# Editing a helical minibinder against profilin

The starting design is a 67-residue minibinder that lays its third helix against profilin from Eimeriidae, with its first helix at the edge of the site. All structures and binding changes described here are computational predictions, not experimental observations.

Target sequence: MAEETDTQAWDTSVKEWLIDTGRVYAGGVASIADGCRLFGAAIDNDENPWSQLVKTGYQIDVIQEDGSTTQCDCDEAETLRQAIVDGRAPNGVYIGGVKYKLAELKKEFSFNDQNYDVAILGKNKGGGFLIRTPNDNVVVALYDEEKEQNKADALTTALNFADYLYQGGF

Starting binder sequence: SPFVEALAALQRYAKKNAKTREQKIVVYKEVIAALEKMEPFAQTELEKKWHALLLALTKWMLRMAQQ

Folding the sequences together gives this model.
């Protein structure tokens, strides 16, 4: 576990820029240089955001080309990395044990005169975004339609946070 | 701002030079030391926030490299 002070500043930033808007219910930040492991996380309730956004020690079904199923360890960070770097998620993108579909990777999406890569994640009644800054940090933003959040608001919110971070050299 | 440019330069230095486990330990300790010396020179609330964020991130990365 990271020390409280090491992640607390980042957890606070995620809360302020994503969660406090009411447009995103959970989110975080990751670095591609560290394999997209999260170094900051926040959620919209009193639960531990780290236990809700990062799950380890479980397997997922991987369907082979011949139709057989193989159990494989799920490396959630690697699913994020493949999605935002390669535009690939052959077995889904997993965040906190929840499976998302990679709908699209938009490269060099223009926002505030800067280019960001945007991975669009979908699931039933919700979704998320991975926003890669030019300095290879990644904003994770998740929205829930049952909480009256929507795709467009969540995207703008995630881009605003990514832009703030990029202005600081992130 | 020259302060923000210095923060960005430290990040680029670390990205370029911290590749192996041993390099990461040496480089992140150097960056932490530099950030601590820079702290009194942060003038705006944004500079103070970004400085705190980079210091926290670099300490986190050092701990990951040491485990």

Along the binder's helix 3, L46 and W50 rest on target Y164, and W50, L53, L54 and L57 gather around the target's terminal F170. Binder L53 and L57 also touch target W10. Farther along, binder W60 meets target D34 and F39, and binder R63 pairs with target E3 and D6. From helix 1, Q11 hydrogen-bonds to the backbone of target G169, and K15 forms a salt bridge with target D136.

Each round edits the template, meaning the best design so far.

## Round 1: W50->H/R63->Y

Binder W50 lies against target Y164, Q167, G168 and F170, while R63 pairs with target E3 and D6. With both replaced, the modelled interface deteriorates sharply, and the edits are dropped. H50 hydrogen-bonds to the target's Y164 backbone but loses F170, and Y63 touches only target T5. Lost nonpolar contact and lost charge pairing may both contribute.

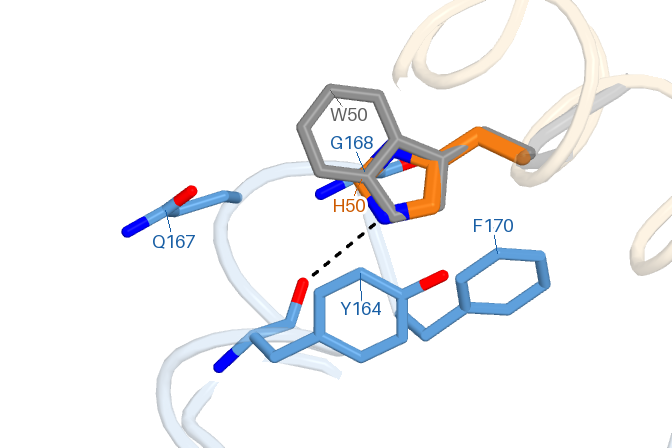
W50->H beside target Y164, Q167, G168 and F170, with the old side chain gray, the new one orange and target residues blue. Only one of the repeated predictions is pictured each time, with dashes for its possible hydrogen bonds; the text counts only contacts that most of the models share.

## Round 2: L53->K/L54->W

Binder L53 sits among target A9, W10 and F170, and its neighbour L54 also touches F170. The modelled interface deteriorates greatly, so the template stands. K53 hydrogen-bonds to target S13 and Y164 but gives up A9 and F170. W54 reaches the target's G168 backbone and G169, while binder Q11 loses its hydrogen bond. Burying a lysine plausibly costs more than the new bonds repay.

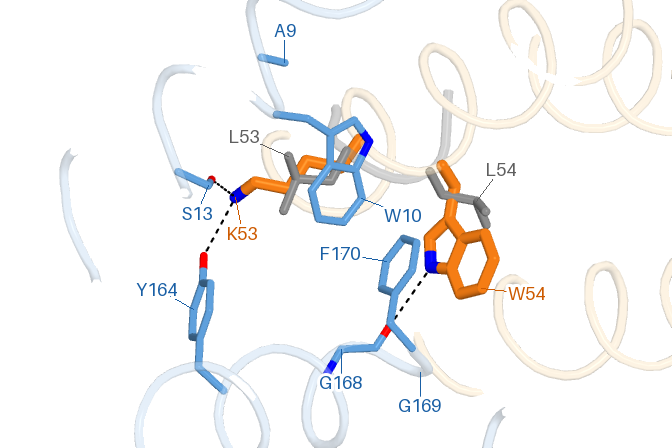
L53->K/L54->W with target A9, W10, S13, Y164, G168, G169 and F170.

## Round 3: K49->E/L53->Y

Binder K49 only grazes target E16 and Y164, whereas L53 nestles against target A9, W10 and F170. The result is a severe deterioration, and neither edit is kept. The variant cannot be placed reliably, so its contacts are unknown. Repulsion from target E16 and crowding by the tyrosine are both possible.

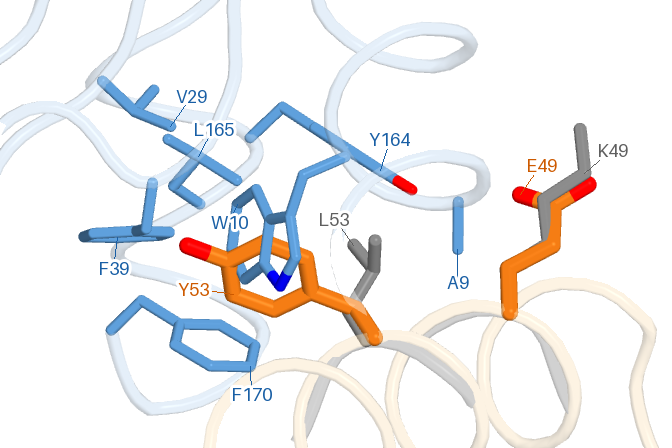
K49->E/L53->Y laid onto the template's pose, near target A9, W10, F39, Y164 and F170.

## Round 4: W50->L/M61->Y

Binder W50 spans the target's end from Y164 to F170, and M61, late in helix 3, brushes target S31. The modelled interface holds about level, and the template is retained. L50 keeps only target G168, while Y61 hydrogen-bonds to target S31. A gain at one position may offset a loss at the other.

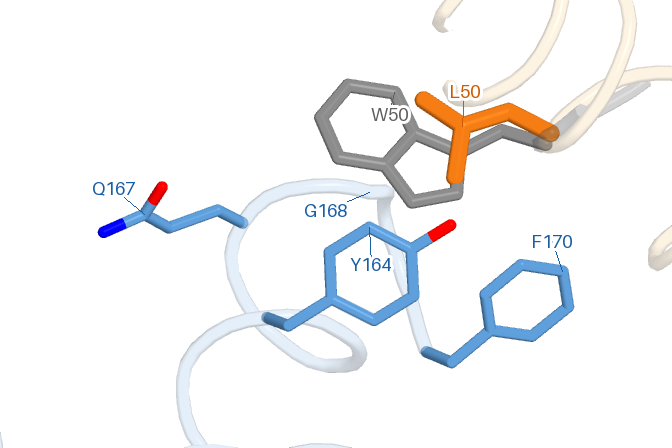
W50->L with target Y164, Q167, G168 and F170.

## Round 5: L53->Y

This edit alone replaces the binder leucine lying between target A9, W10 and F170. The modelled interface deteriorates sharply, and leucine stays. Y53 keeps those partners and adds hydrogen bonds to target S13 and Y164, so the contacts do not explain the loss. The site may suit leucine's shape better than a rigid ring with a polar tip.

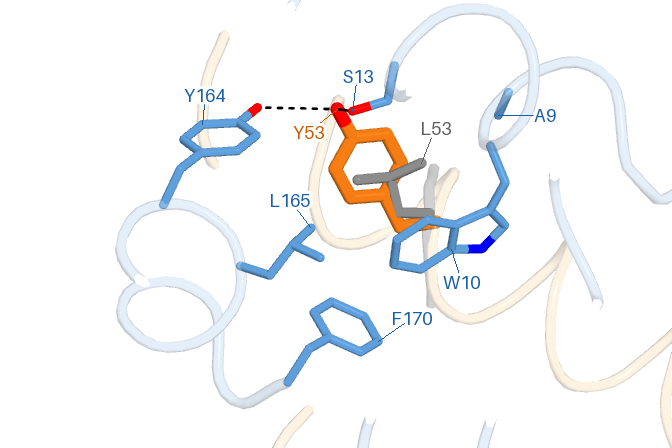
L53->Y among target A9, W10, S13, Y164, L165 and F170.

## Round 6: W50->S/L53->I

Binder W50 covers target Y164, binder L53 meets target W10, and both touch target F170. A large deterioration follows, and the pair is discarded. No dependable placement emerges. Serine probably leaves much of the aromatic surface uncovered, and isoleucine, which branches nearer the backbone, may fit differently from leucine.

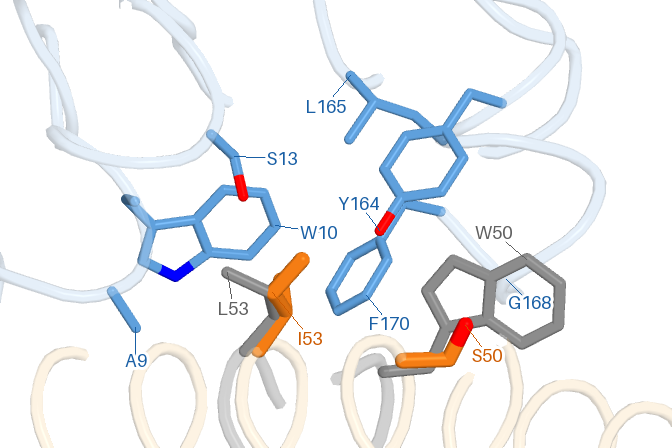
W50->S/L53->I with target A9, W10, Y164, G168 and F170.

## Round 7: A56->K/M64->W

In the later half of helix 3, A56 touches target D6 and M64 touches target R37. The modelled interface deteriorates heavily, leaving the template as it is. K56 shifts to target A9, and W64 remains on R37. These contacts offer no clear cause, though a long side chain at 56 may crowd the target's first helix.

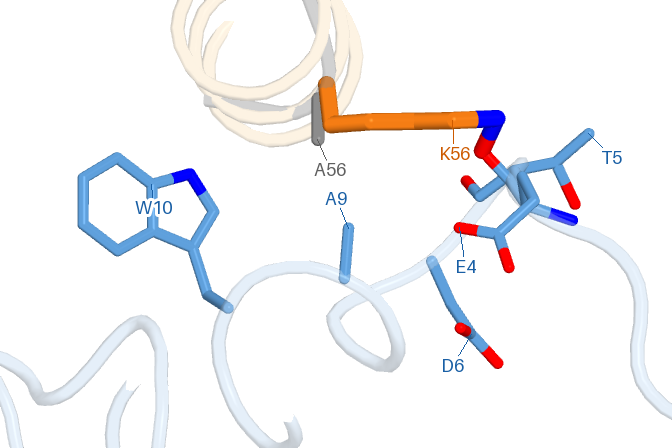
A56->K beside target E4, T5, D6, A9 and W10.

## Round 8: L54->I

Binder L54, which rests on target F170, is exchanged for its isomer. The modelled interface deteriorates greatly, and the edit is dropped. I54 still touches F170, but the salt bridge from binder K15 to target D136 disappears. Branching close to the backbone may disturb how the helix sits, although the local contacts do not show this.

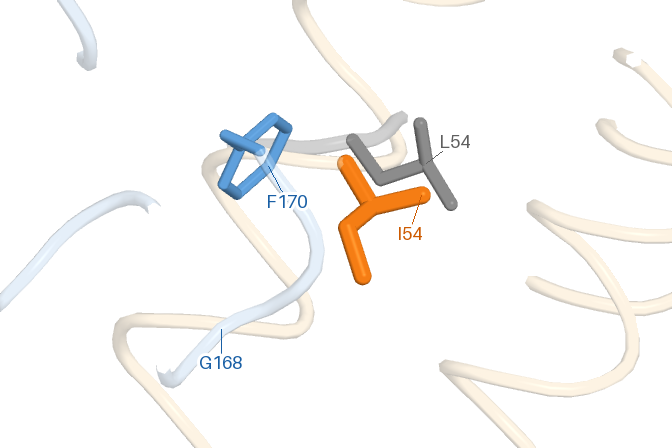
L54->I with target G168 and F170.

## Round 9: W50->M

Methionine replaces the binder tryptophan that covers target Y164, Q167, G168 and F170. The modelled interface deteriorates, so tryptophan remains. M50 loses target Q167 and keeps the other partners. A slim, flexible chain probably covers this surface less firmly than a ring does.

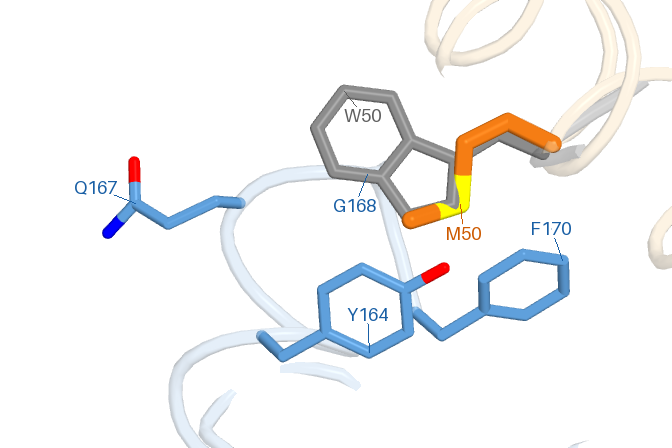
W50->M against target Y164, Q167, G168 and F170.

## Round 10: L53->F/R63->D

Binder L53 contacts target A9, W10 and F170, and R63 forms salt bridges with target E3 and D6. Here the deterioration is severe, and both edits are set aside. The variant has no trustworthy pose. Aspartate would face like charges on the target, and phenylalanine may be as awkward at 53 as tyrosine seems to be.

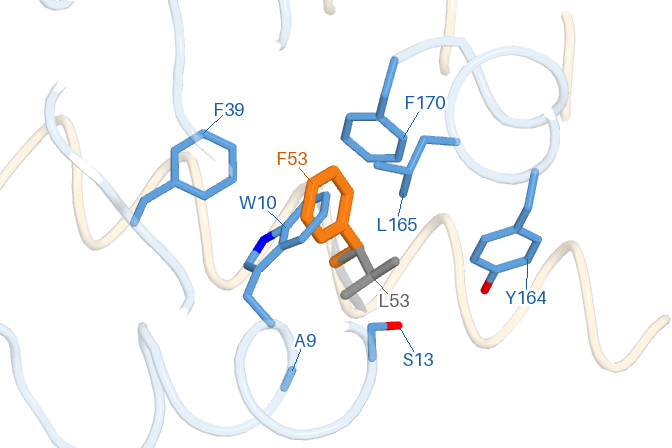
L53->F laid onto the template's pose, near target A9, W10, F39, Y164 and F170.

## Round 11: W50->K/A56->G

Binder W50 lies across target Y164, Q167, G168 and F170, and A56 meets target D6. The modelled interface deteriorates steeply, and the template stands. K50 retains only target G168, while G56 scarcely reaches target D6 and W10. Losing nonpolar cover over the aromatic rings is a likely cause, and glycine may also loosen the helix.

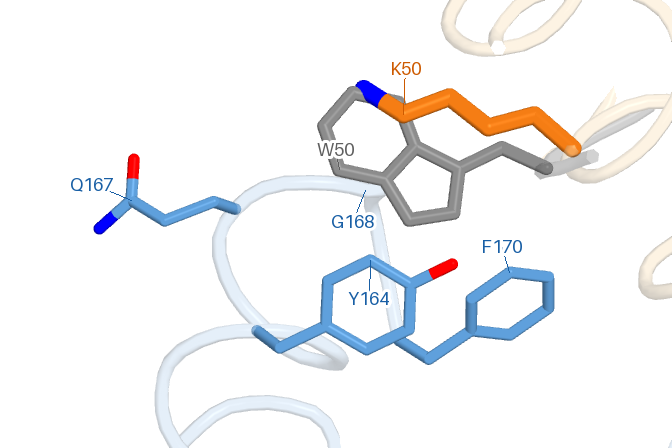
W50->K with target Y164, Q167, G168 and F170.

## Round 12: W50->I/H51->Y

Binder W50 contacts target Y164, Q167, G168 and F170, whereas adjacent H51 has no lasting contact with profilin. The modelled interface improves, and both edits enter the template. I50 keeps target Y164, G168 and F170, and Y51 makes no steady contact either. Compact isoleucine may fit the patch well, or tyrosine may steady the binder's fold, but the contacts cannot assign the credit.

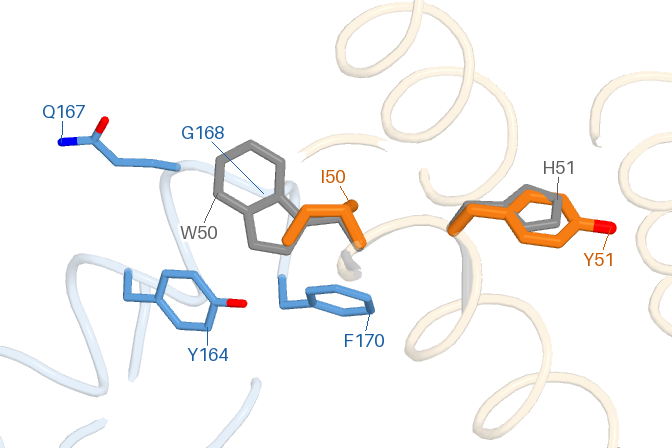
W50->I/H51->Y with target Y164, Q167, G168 and F170.

## Round 13: K49->Y/I50->H

In the new template, K49 skims target Y164 and I50 rests on target Y164, G168 and F170. The modelled interface deteriorates sharply, so neither edit is adopted. Y49 touches target S13 and Y164 and hydrogen-bonds to E16, and H50 keeps isoleucine's partners. The contacts leave the loss unexplained, but as in round 1, histidine may be too polar for this patch.

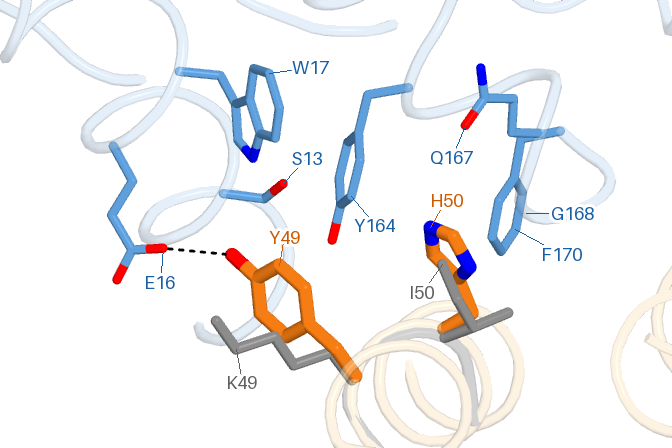
K49->Y/I50->H near target S13, E16, Y164, G168 and F170.

## Round 14: A8->K

Binder A8, on helix 1, has no persistent contact with the target. With lysine there, the modelled interface improves, and the edit is carried forward. K8 hydrogen-bonds to the backbone of target Q167 and lies along G168 and G169, although binder Q11 loses its bond to G169. The target's last helix ends here, and its exposed carbonyl oxygens probably welcome a positive charge.

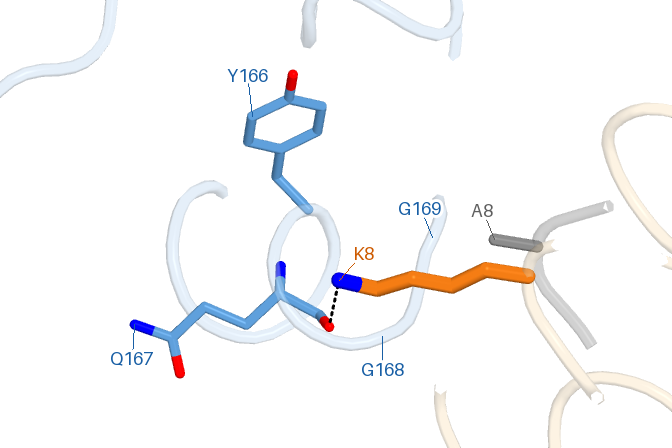
A8->K beside target Y166, Q167, G168 and G169.

## Round 15: I50->F/M61->R

Binder I50 now touches target Y164 and G168, and M61 lightly contacts target S31. The modelled interface improves, making this variant the template. F50 adds target Q167, and binder L46 settles on target Y164. R61 hydrogen-bonds to target S31 and forms a salt bridge with D34. Broader cover by the ring and the new charge pair could each help.

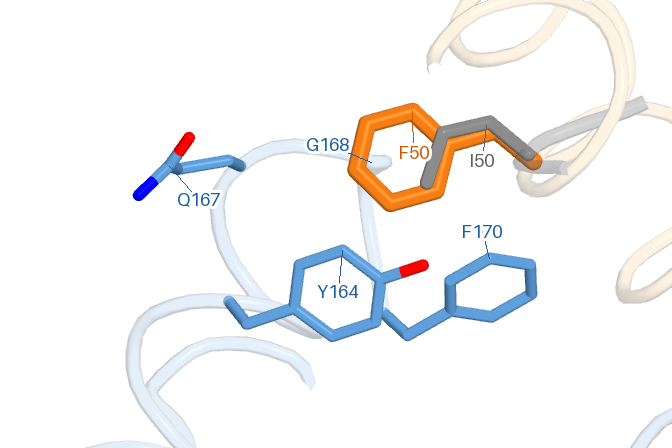
I50->F against target Y164, Q167, G168 and F170.

## Round 16: L54->A/A56->G

Binder L54 rests on target F170, while A56 now just brushes target D6, A9 and W10. The modelled interface is essentially unchanged, and the template stays. A54 still reaches F170, and binder K59 and W60 gain contact with target D6 and T7 respectively, while binder K8 loses its hydrogen bond. Taken with round 8, this suggests that position 54 tolerates trimming better than altered branching.

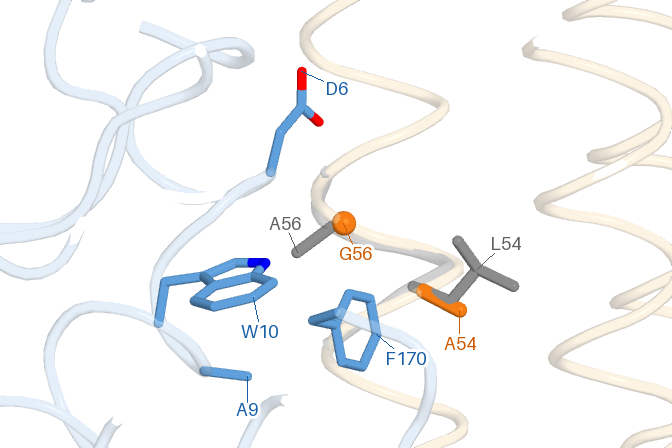
L54->A/A56->G with target D6, A9, W10 and F170.

## Round 17: F50->W/K59->R

Binder F50 covers target Y164, Q167 and G168, and K59 sits at the fringe of target D6. Little changes in the modelled interface, so the edits are not kept. W50 retains those partners and hydrogen-bonds to the Y164 backbone, while R59 remains peripheral. Either large ring appears to serve at 50.

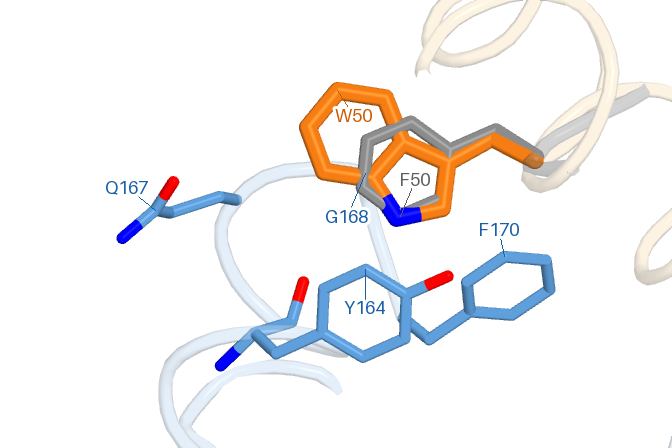
F50->W with target Y164, Q167, G168 and F170.

## Round 18: A34->T/A56->G

Binder A34, on helix 2, makes no steady target contact, and A56 grazes target D6, A9 and W10. The modelled interface comes out about even, and the template is retained. T34 stays off the target, while binder K59 and W60 gain target D6 and T7, as in round 16. Glycine may allow a closer approach without a net benefit.

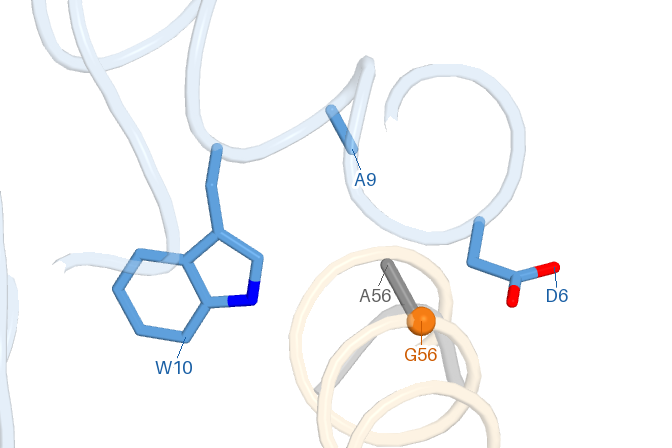
A56->G beside target D6, A9 and W10.

## Round 19: L46->V/A56->L

Binder L46 leans on target Y164, and A56 lies just within reach of target D6, A9 and W10. The modelled interface deteriorates, and both edits are dropped. V46 loses its target contact, L56 presses on target A9 and W10, and binder R63 no longer rests on target E3. Shortening 46 may uncover Y164, while bulk at 56 may push the helices apart.

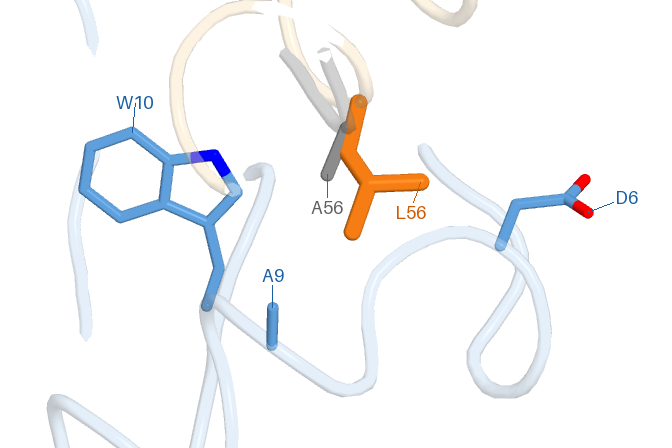
A56->L beside target D6, A9 and W10.

## The best design: A8->K/W50->F/H51->Y/M61->R

The template from round 15 is the best of the series. Its modelled interface is greatly improved over the start and is predicted with confidence.

Final binder sequence: SPFVEALKALQRYAKKNAKTREQKIVVYKEVIAALEKMEPFAQTELEKKFYALLLALTKWRLRMAQQ

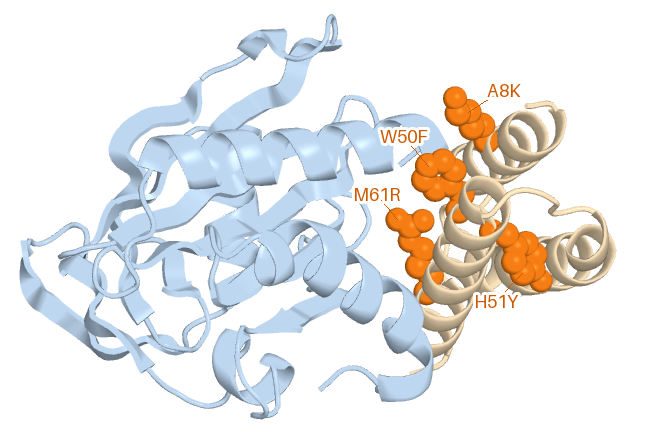
The whole final complex, with the target pale blue, the binder pale orange and side chains that differ from the start as orange spheres.

## What this profilin wants from a binder

The predictions favor a nonpolar helical face over target W10, F39, Y164 and F170, supplied by binder L46, F50, L53, L54, L57 and W60. Leucine is preferred at 53, where every variant fares far worse, although only tyrosine is tested alone. Position 50 favors phenylalanine or tryptophan, with isoleucine also serving alongside Y51. L57 and W60 are never varied, so their role rests on contacts alone.

Around this core, the predictions favor positive binder side chains: K8 at the end of the target's last helix, K49 by target E16, R61 by target S31 and D34, and R63 by target D6. Of these, only K8 has its benefit isolated.

They argue against polar or charged residues at binder position 50, isoleucine at 54 and, less certainly, anything larger than alanine at 56 or the removal of R63. In the core, a well-fitting nonpolar side chain is predicted to count for more than added hydrogen bonds.